The target is the preprotein translocase subunit SecB from Bacillota.

Target sequence: MIEYSLKALTADELSFKVNPIKAAPDTKFEIKPVFTRQIRQANENPKVNIVILECKIESTEESPKPFNLHARFVGVFEVNNMASDEDKRIFAINATETMFPYLRAAVTNLTADALINPLTLPVVPGATLFPEDRGPNQYTLNFDPKVVN

Starting minibinder: SNSDDEDDAQFIRHARRLIRAIRDGDDDGIRRYGRRVNEFSEDDDKHIRVLEVDAEDGTAEISYILGGDKWIQVVSFDELAELLRRAMRRRQ

Here is the predicted structure of the unmutated complex.
């Protein structure tokens, strides 16, 4: 059975930018955050595994959004007994469960700090965030740009 | 599509050349065919990308997809050759 512990957690990107959008005041937007997960084993110590968990919301001409948001968290884990491909999948799931609450909070805080309706990602067990882990591909969230106050 | 089939054939061709260059200790070949393998690979579970070669240490930084996740690690040239052989068998 794999053994792992989180040794460090840092957000190395937290960004938010309001976009000017020509829309009716009561327009609601569908927000589909894009998540990515990447694992890098440290060159000098293969027990050290660095997990990068990202959330992006990007406005495009084809799909305009009222803001751009990017949150990237980097977790440093010490991992023992990770040998098989199944062990690596279990580690990735468990690392996501450990890190996701911080990513979720960052998305809420970034939107709330802009004095707009906070965008709160759903509570998601790490085992279901990514399609390969039997989760939904993406979450669709309805966003109302009306100012809270 | 036919484009995906051609890219797969190029990946296999350059992976074989890379394995041969490793066997022969051909450092320039290892660098060249590492770049070619990377050029014809995608971020999917069928490929190994060769991100960087360190011929002096006999190692390569690689990436691959496992369970939908991108993994990045440094492996020896012998390990790289075995991983490439395994990736080519998975394309059958």
């Amino acid at each position: 059975m794999i053994e792992y512990s989180l040794k460090a957690l840092t957000a190395d990107e937290l960004s938010f930018k309001v976009n000017p959008i020509k829309a009716a005041p009561d327009t609601k937007f569908e927000i589909k955050p894009v998540f990515t997960r990447q694992i890098r084993q440290a060159n000098e110590n293969p027990k050290v595994n660095i997990v990068i968990l990202e959330c992006k919301i990007e406005s495009t001409e084809e799909s305009p959004k009222p803001f751009n948001l990017h949150a990237r968290f980097v977790g440093v884990f010490e991992v023992n007994n990770m040998a098989s491909d199944e062990d690596k999948r279990i580690f990735a799931i468990n690392a996501t469960e450990t890190m996701f609450p911080y990513l979720r909070a960052a998305v809420t805080n970034l939107t709330a700090d802009a004095l707009i309706n906070p965008l709160t990602l759903p509570v998601v067990p790490g085992a279901t965030l990514f399609p390969e882990d039997r989760g939904p591909n993406q979450y669709t969230l309805n966003f109302d740009p009306k100012v809270v106050n | 599509s036919n484009s995906d089939d051609e890219d797969d054939a190029q990946f296999i061709r350059h992976a074989r050349r890379l394995i041969r260059a490793i066997r022969d200790g051909d450092d320039d070949g290892i660098r060249r065919y590492g770049r070619r393998v990377n050029e014809f690979s995608e971020d999917d579970d069928k490929h190994i990308r060769v991100l960087e070669v360190d011929a002096e240490d006999g190692t390569a930084e690689i990436s691959y997809i496992l369970g939908g996740d991108k993994w990045i690690q440094v492996v020896s040239f012998d390990e790289l050759a075995e991983l490439l052989r395994r990736a080519m068998r998975r394309r059958q």

All structures and binding effects here are computed rather than measured, and may be mistaken.

## Mutant 1: L66H

After L66H, the binder likely binds more loosely. Leu66, on its second strand, rests against target Asp85 and Lys88, where a more polar ring may fit poorly. The mutant cannot be placed reliably, and the starting design remains the parent sequence.

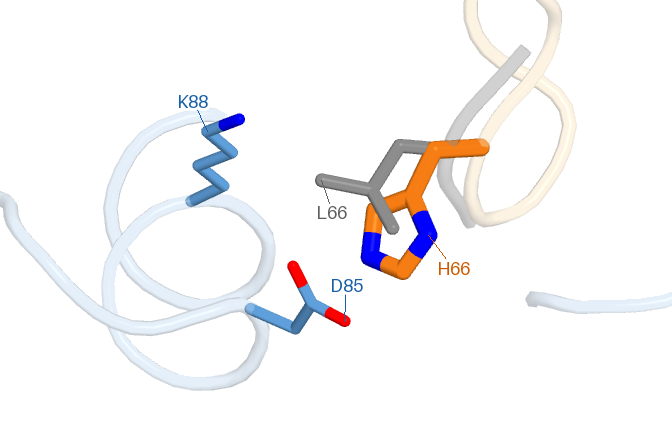
L66H beside target Asp85 and Lys88, with the old side chain gray, the new one orange and target residues blue. Each close-up shows one of several predicted models, with close polar atoms joined by dashes; some don't hold up in repeat predictions, and the text doesn't count them.

## Mutant 2: D5A/G67D/G68H/V74T

For D5A/G67D/G68H/V74T, the predicted outcome is a gain of affinity. The two loop glycines only grazed the target. Now Asp67 forms a salt bridge with target Arg89, while His68 hydrogen-bonds to target Arg37 and lies against Phe130 and Glu132. Thr74 hydrogen-bonds to target Asn43, which valine merely touched, and position 5 makes no lasting contact. No single replacement can take the credit, and all four are kept.

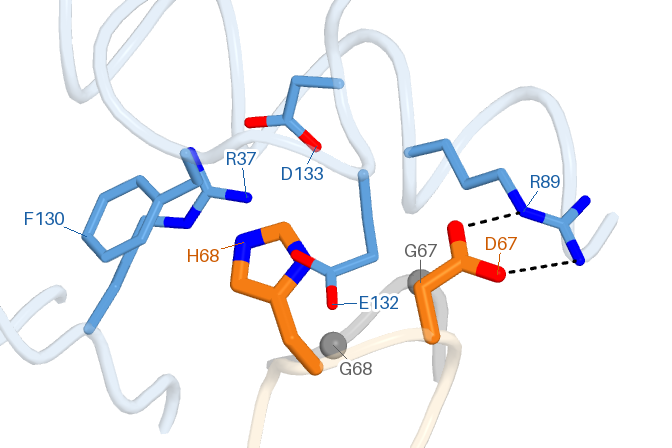
G67D and G68H near target Arg37, Arg89, Phe130 and Glu132.

## Mutant 3: Q10D/R23E/D69R/T74V

Carrying Q10D/R23E/D69R/T74V, the binder is predicted to be greatly impaired relative to the parent sequence, with no dependable pose. Arg69 would turn a salt bridge with target Arg37 into repulsion, and Val74 lacks the hydroxyl that bonded to target Asn43. Either may contribute, whereas binder positions 10 and 23 had no stable contacts. None is kept.

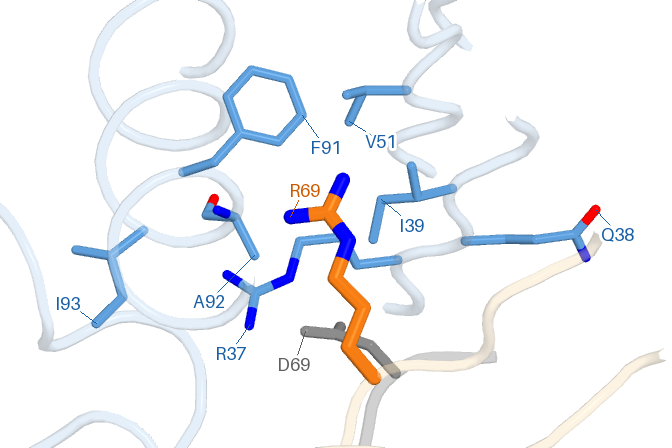
D69R laid onto the earlier pose, near target Arg37 and Ile39.

## Mutant 4: E61R

Predicted affinity after E61R stands above that of the parent sequence. Charge alone would suggest otherwise, since a salt bridge with target Arg40 becomes a pair of neighboring positive charges. However, Arg61 hydrogen-bonds to the target's Gln41 backbone and Asn43. Elsewhere, binder His68, Thr74 and Arg86 gain contacts with target Pro131, Gln41 and Asp85 respectively, while Ile72 leaves target Gln38. The gains apparently outweigh the costs, and Arg61 stays.

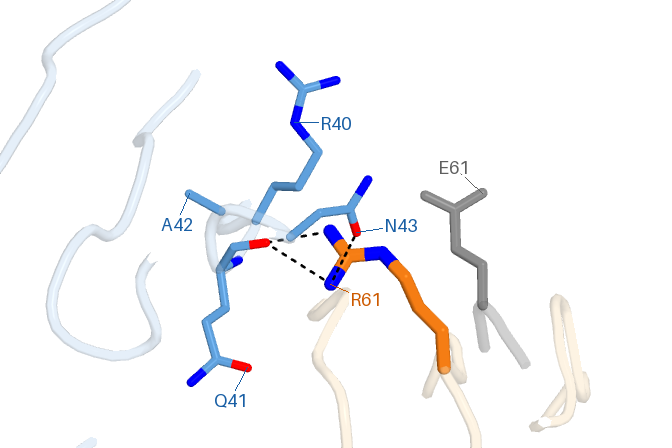
E61R beside target Arg40, Gln41 and Asn43.

## Mutant 5: R90A

In the R90A mutant, the binder's modelled hold on the target is about unchanged. Neither side chain at this third-helix position engages the target steadily. The parent sequence retains Arg90.

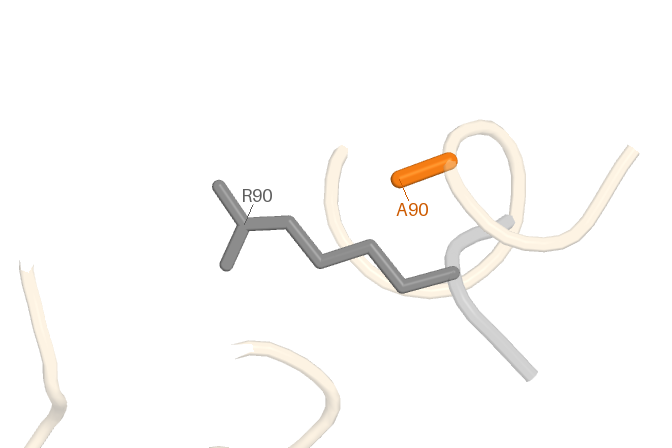
R90A, with the old binder laid onto the new pose and no target residue close enough to draw.

## Mutant 6: S63D/E82R

The expected effect of S63D/E82R on affinity is beneficial. Binder Glu82 had no steady partner, but Arg82 forms a salt bridge with target Asp85, despite lying near target Lys88. Binder Glu79 also approaches the like-charged Asp85. Position 63 makes no lasting contact, so the new bridge is a plausible, though unisolated, cause. Both replacements carry forward.

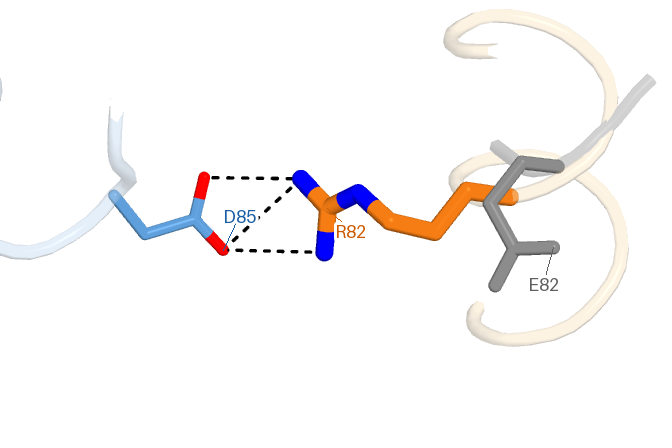
E82R beside target Asp85.

## Mutant 7: Y64E/K70V/I72D/R86Y

After Y64E/K70V/I72D/R86Y, the binder likely binds far more loosely, and no trustworthy pose emerges. Tyr64 had hydrogen-bonded to target Lys88, and Arg86 had bridged to target Asp85. Lys70 and Ile72 paired backbone to backbone with the target's strand, an arrangement that aspartate, a poor strand former, may disturb. The effects cannot be separated, and all four are dropped.

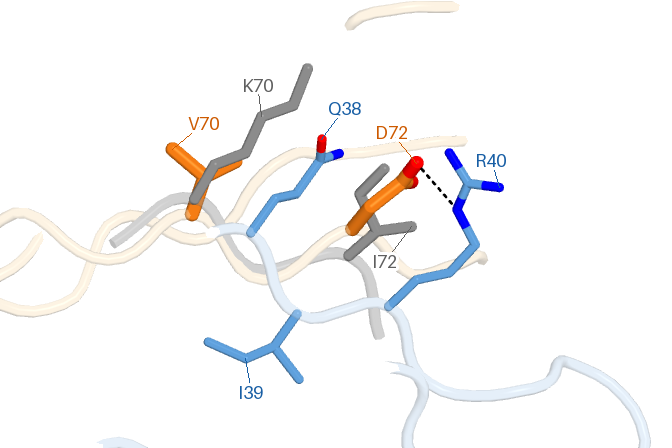
I72D and K70V along target Gln38, Ile39 and Arg40.

## Mutant 8: H68G

For H68G, the prediction is a large loss of affinity. Binder His68 sits against target Pro131, and without it the pose becomes uncertain. Glycine removes the ring and makes the loop more flexible, either of which could matter. His68 stays.

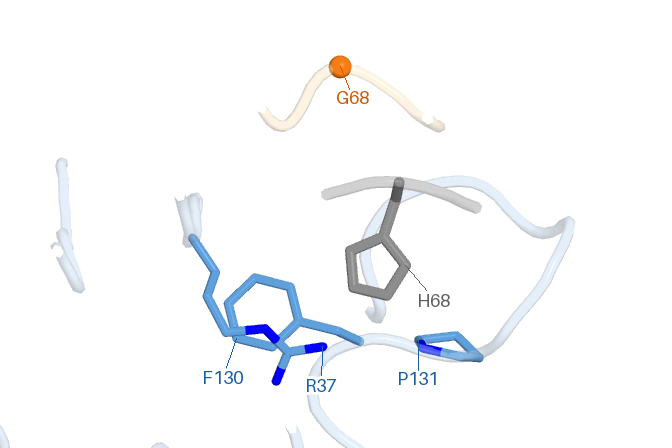
H68G laid onto the earlier pose, near target Arg37, Phe130 and Pro131.

## Mutant 9: L66E/D67G/H68G

Carrying L66E/D67G/H68G, the binder is expected to bind much less well than the parent sequence. This stretch loses its contacts with target Asp85, Lys88, Arg89, Pro131 and Glu132. The binder settles in a different pose, with Gly67 just brushing target Asn43. The set is discarded.

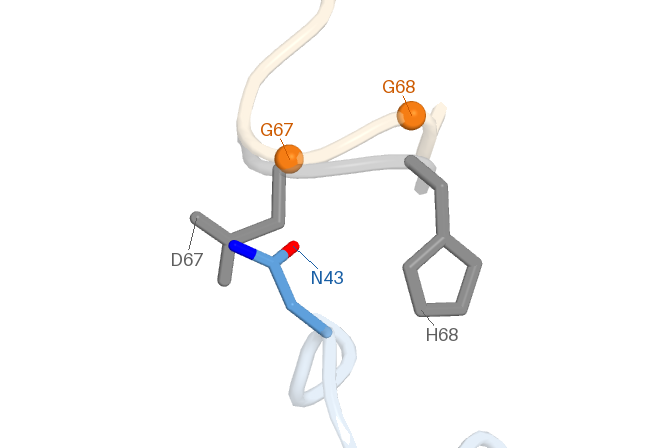
D67G and H68G near target Asn43, with the old binder laid onto the new pose.

## Mutant 10: I62V/H68G/D69R/K70Y

Computed affinity after I62V/H68G/D69R/K70Y falls far below that of the parent sequence, with no reliable placement. H68G was already damaging alone, and Arg69 would face the positive target Arg37. The roles of binder Lys70, which lay against target Gln38, and Ile62, which had no steady contact, remain unresolved. Nothing is carried forward.

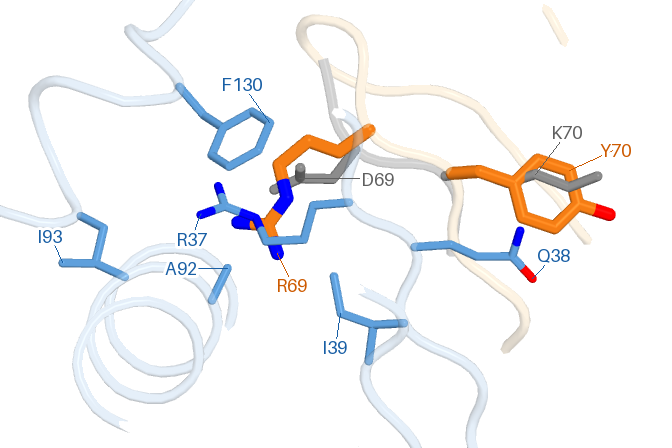
K70Y and D69R laid onto the earlier pose, near target Arg37, Gln38 and Ile39.

## Mutant 11: H68Y

In the H68Y mutant, the predicted hold on the target is much weaker. The binder shifts pose, and Tyr68 meets target Asn43 instead of Pro131. An aromatic ring alone seems insufficient, so histidine's smaller size or hydrogen-bonding pattern may matter. His68 is retained.

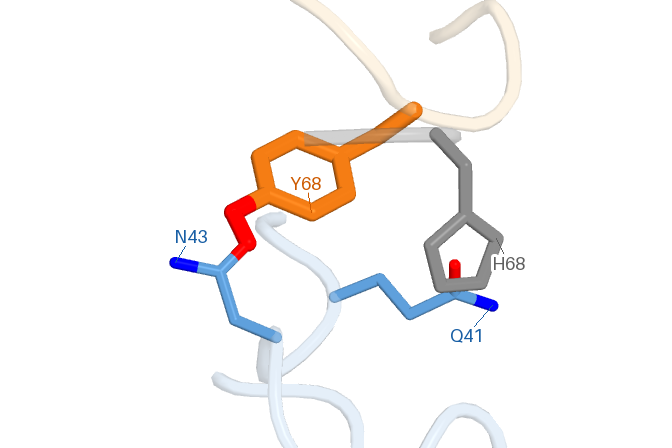
H68Y near target Gln41 and Asn43, with the old binder laid onto the new pose.

## Mutant 12: H47L/D57K/I62V

The computed effect of H47L/D57K/I62V on affinity is beneficial. Binder positions 47 and 57 lie in loops, and 62 on the second strand. None touches the target consistently before or after, so contacts do not explain the gain. All three join the parent sequence.

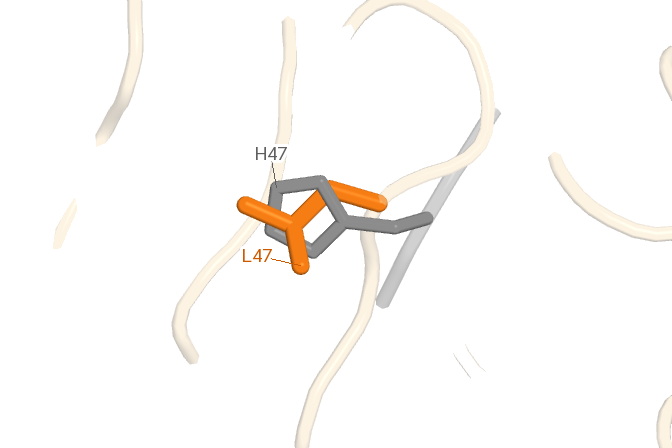
H47L, with no target residue near enough to draw.

## Mutant 13: R61E/R82E

After R61E/R82E, the binder likely binds much more loosely. Glu61 recovers its salt bridge with target Arg40 but gives up the hydrogen bonds to Gln41 and Asn43. Position 82 loses its bridge to target Asp85, and Leu66 slips off target Arg89. This agrees with the earlier gains, and both arginines stay.

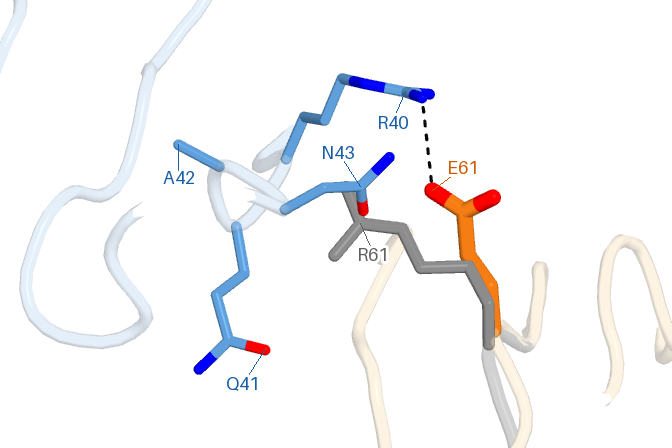
R61E beside target Arg40, Gln41 and Asn43.

## Mutant 14: D69Q

For D69Q, the predicted outcome is a large loss of affinity. Gln69 still lies against target Arg37 and Ile39 and hydrogen-bonds to Arg37, but a neutral amide cannot keep the salt bridge. Binder Leu66 and His68 also lose target Arg89 and Phe130 respectively. The negative charge appears to anchor this region, and Asp69 is kept.

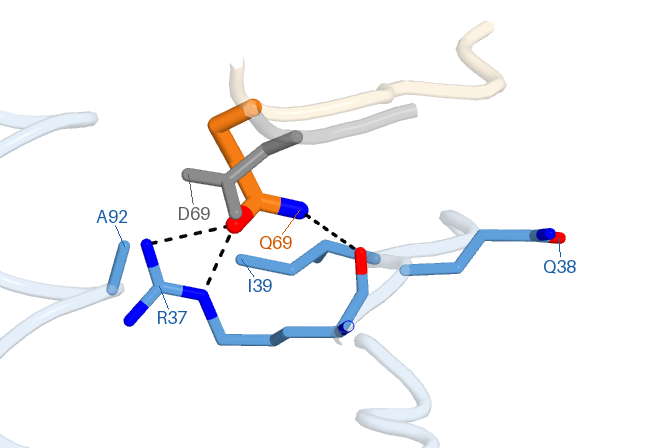
D69Q beside target Arg37 and Ile39.

## Mutant 15: L66E

Carrying L66E, the binder is predicted to be severely impaired in binding. Leucine's packing against target Asp85, Lys88 and Arg89 gives way to a negative charge beside Asp85. Binder Asp67 and His68 also lose packing against target Arg89 and Phe130 respectively. Together with L66H, this suggests a nonpolar site, perhaps formed by the carbon stems of those charged side chains. Leu66 stays.

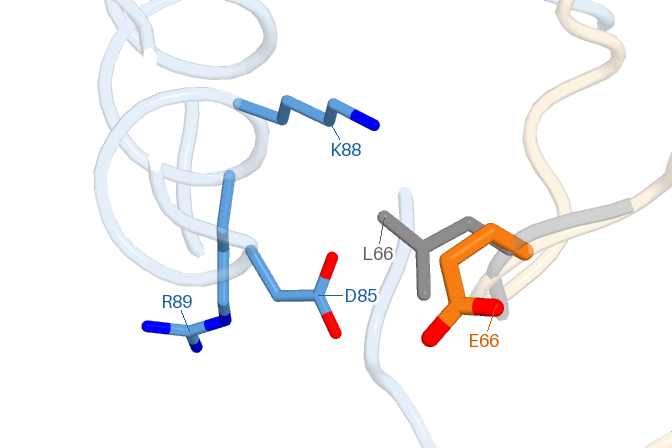
L66E among target Asp85, Lys88 and Arg89.

## Mutant 16: R61Q/D69G/Q73R

Modelled affinity after R61Q/D69G/Q73R stands far below that of the parent sequence, and the pose is unresolved. Gly69 cannot bridge to target Arg37, and the shorter Gln61 may miss target Gln41 and Asn43. Arg73 would bring positive charge to target Lys88, formerly a hydrogen-bond partner. Any could contribute, and none is adopted.

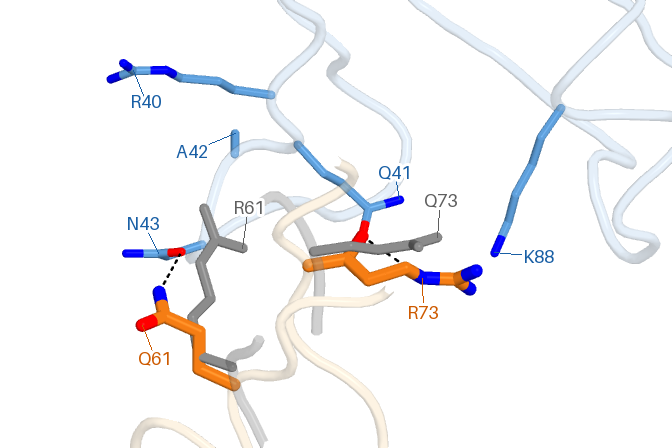
R61Q and Q73R near target Gln41, Asn43 and Lys88.

## Mutant 17: R35N/R61W/D67G

In the R35N/R61W/D67G mutant, the expected hold on the target is far weaker. Trp61 leans on target Gln41 without arginine's hydrogen bonds, Gly67 forfeits the bridge to target Arg89, and Leu66 loses that residue too. Position 35 has no stable contact. A new hydrogen bond from His68 to the target's Arg134 backbone apparently cannot compensate, and the parent sequence stands.

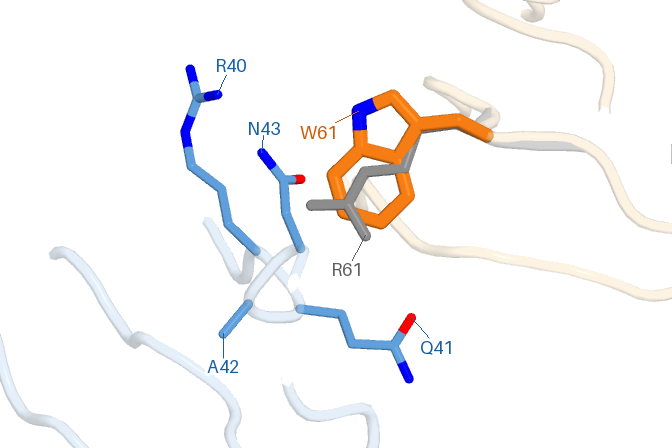
R61W beside target Arg40, Gln41 and Asn43.

## What the target favors

The best design is mutant 12, which is predicted to bind far better than the start and has a confidently modelled interface. It carries D5A/H47L/D57K/E61R/I62V/S63D/G67D/G68H/V74T/E82R.

Final sequence: SNSDAEDDAQFIRHARRLIRAIRDGDDDGIRRYGRRVNEFSEDDDKLIRVLEVDAEKGTARVDYILDHDKWIQTVSFDELARLLRRAMRRRQ

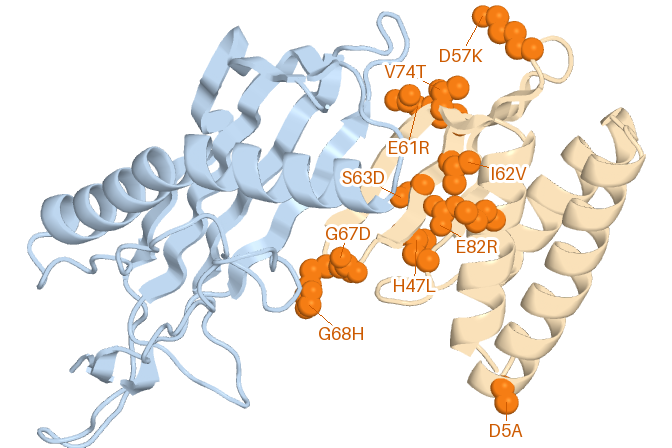
The final complex, with the target pale blue, the binder pale orange and side chains that differ from the start as orange spheres.

The predictions favor a binder strand that pairs with the target's strand, through backbone hydrogen bonds from Lys70, Ile72 and Thr74 to target Ile39 and Gln41. Binder Trp71, never varied, lies against target Ile39, Met82 and Lys88, while binder Tyr64 and Gln73 hydrogen-bond to that lysine.

Around the binder's turn, they favor nonpolar leucine at 66, an acid at 67 facing target Arg89, histidine at 68 against target Phe130 to Glu132, and an acid at 69 facing target Arg37. Arginine suits position 61, where it reaches target Gln41 and Asn43, and probably positions 82 and 86, opposite target Asp85.

They disfavor polar replacements at 66, glycine or tyrosine at 68, and loss of the negative charge at 69. Replacing Asp67, disturbing the paired strand or removing the interface arginines also looks costly, although those losses come only from combined replacements.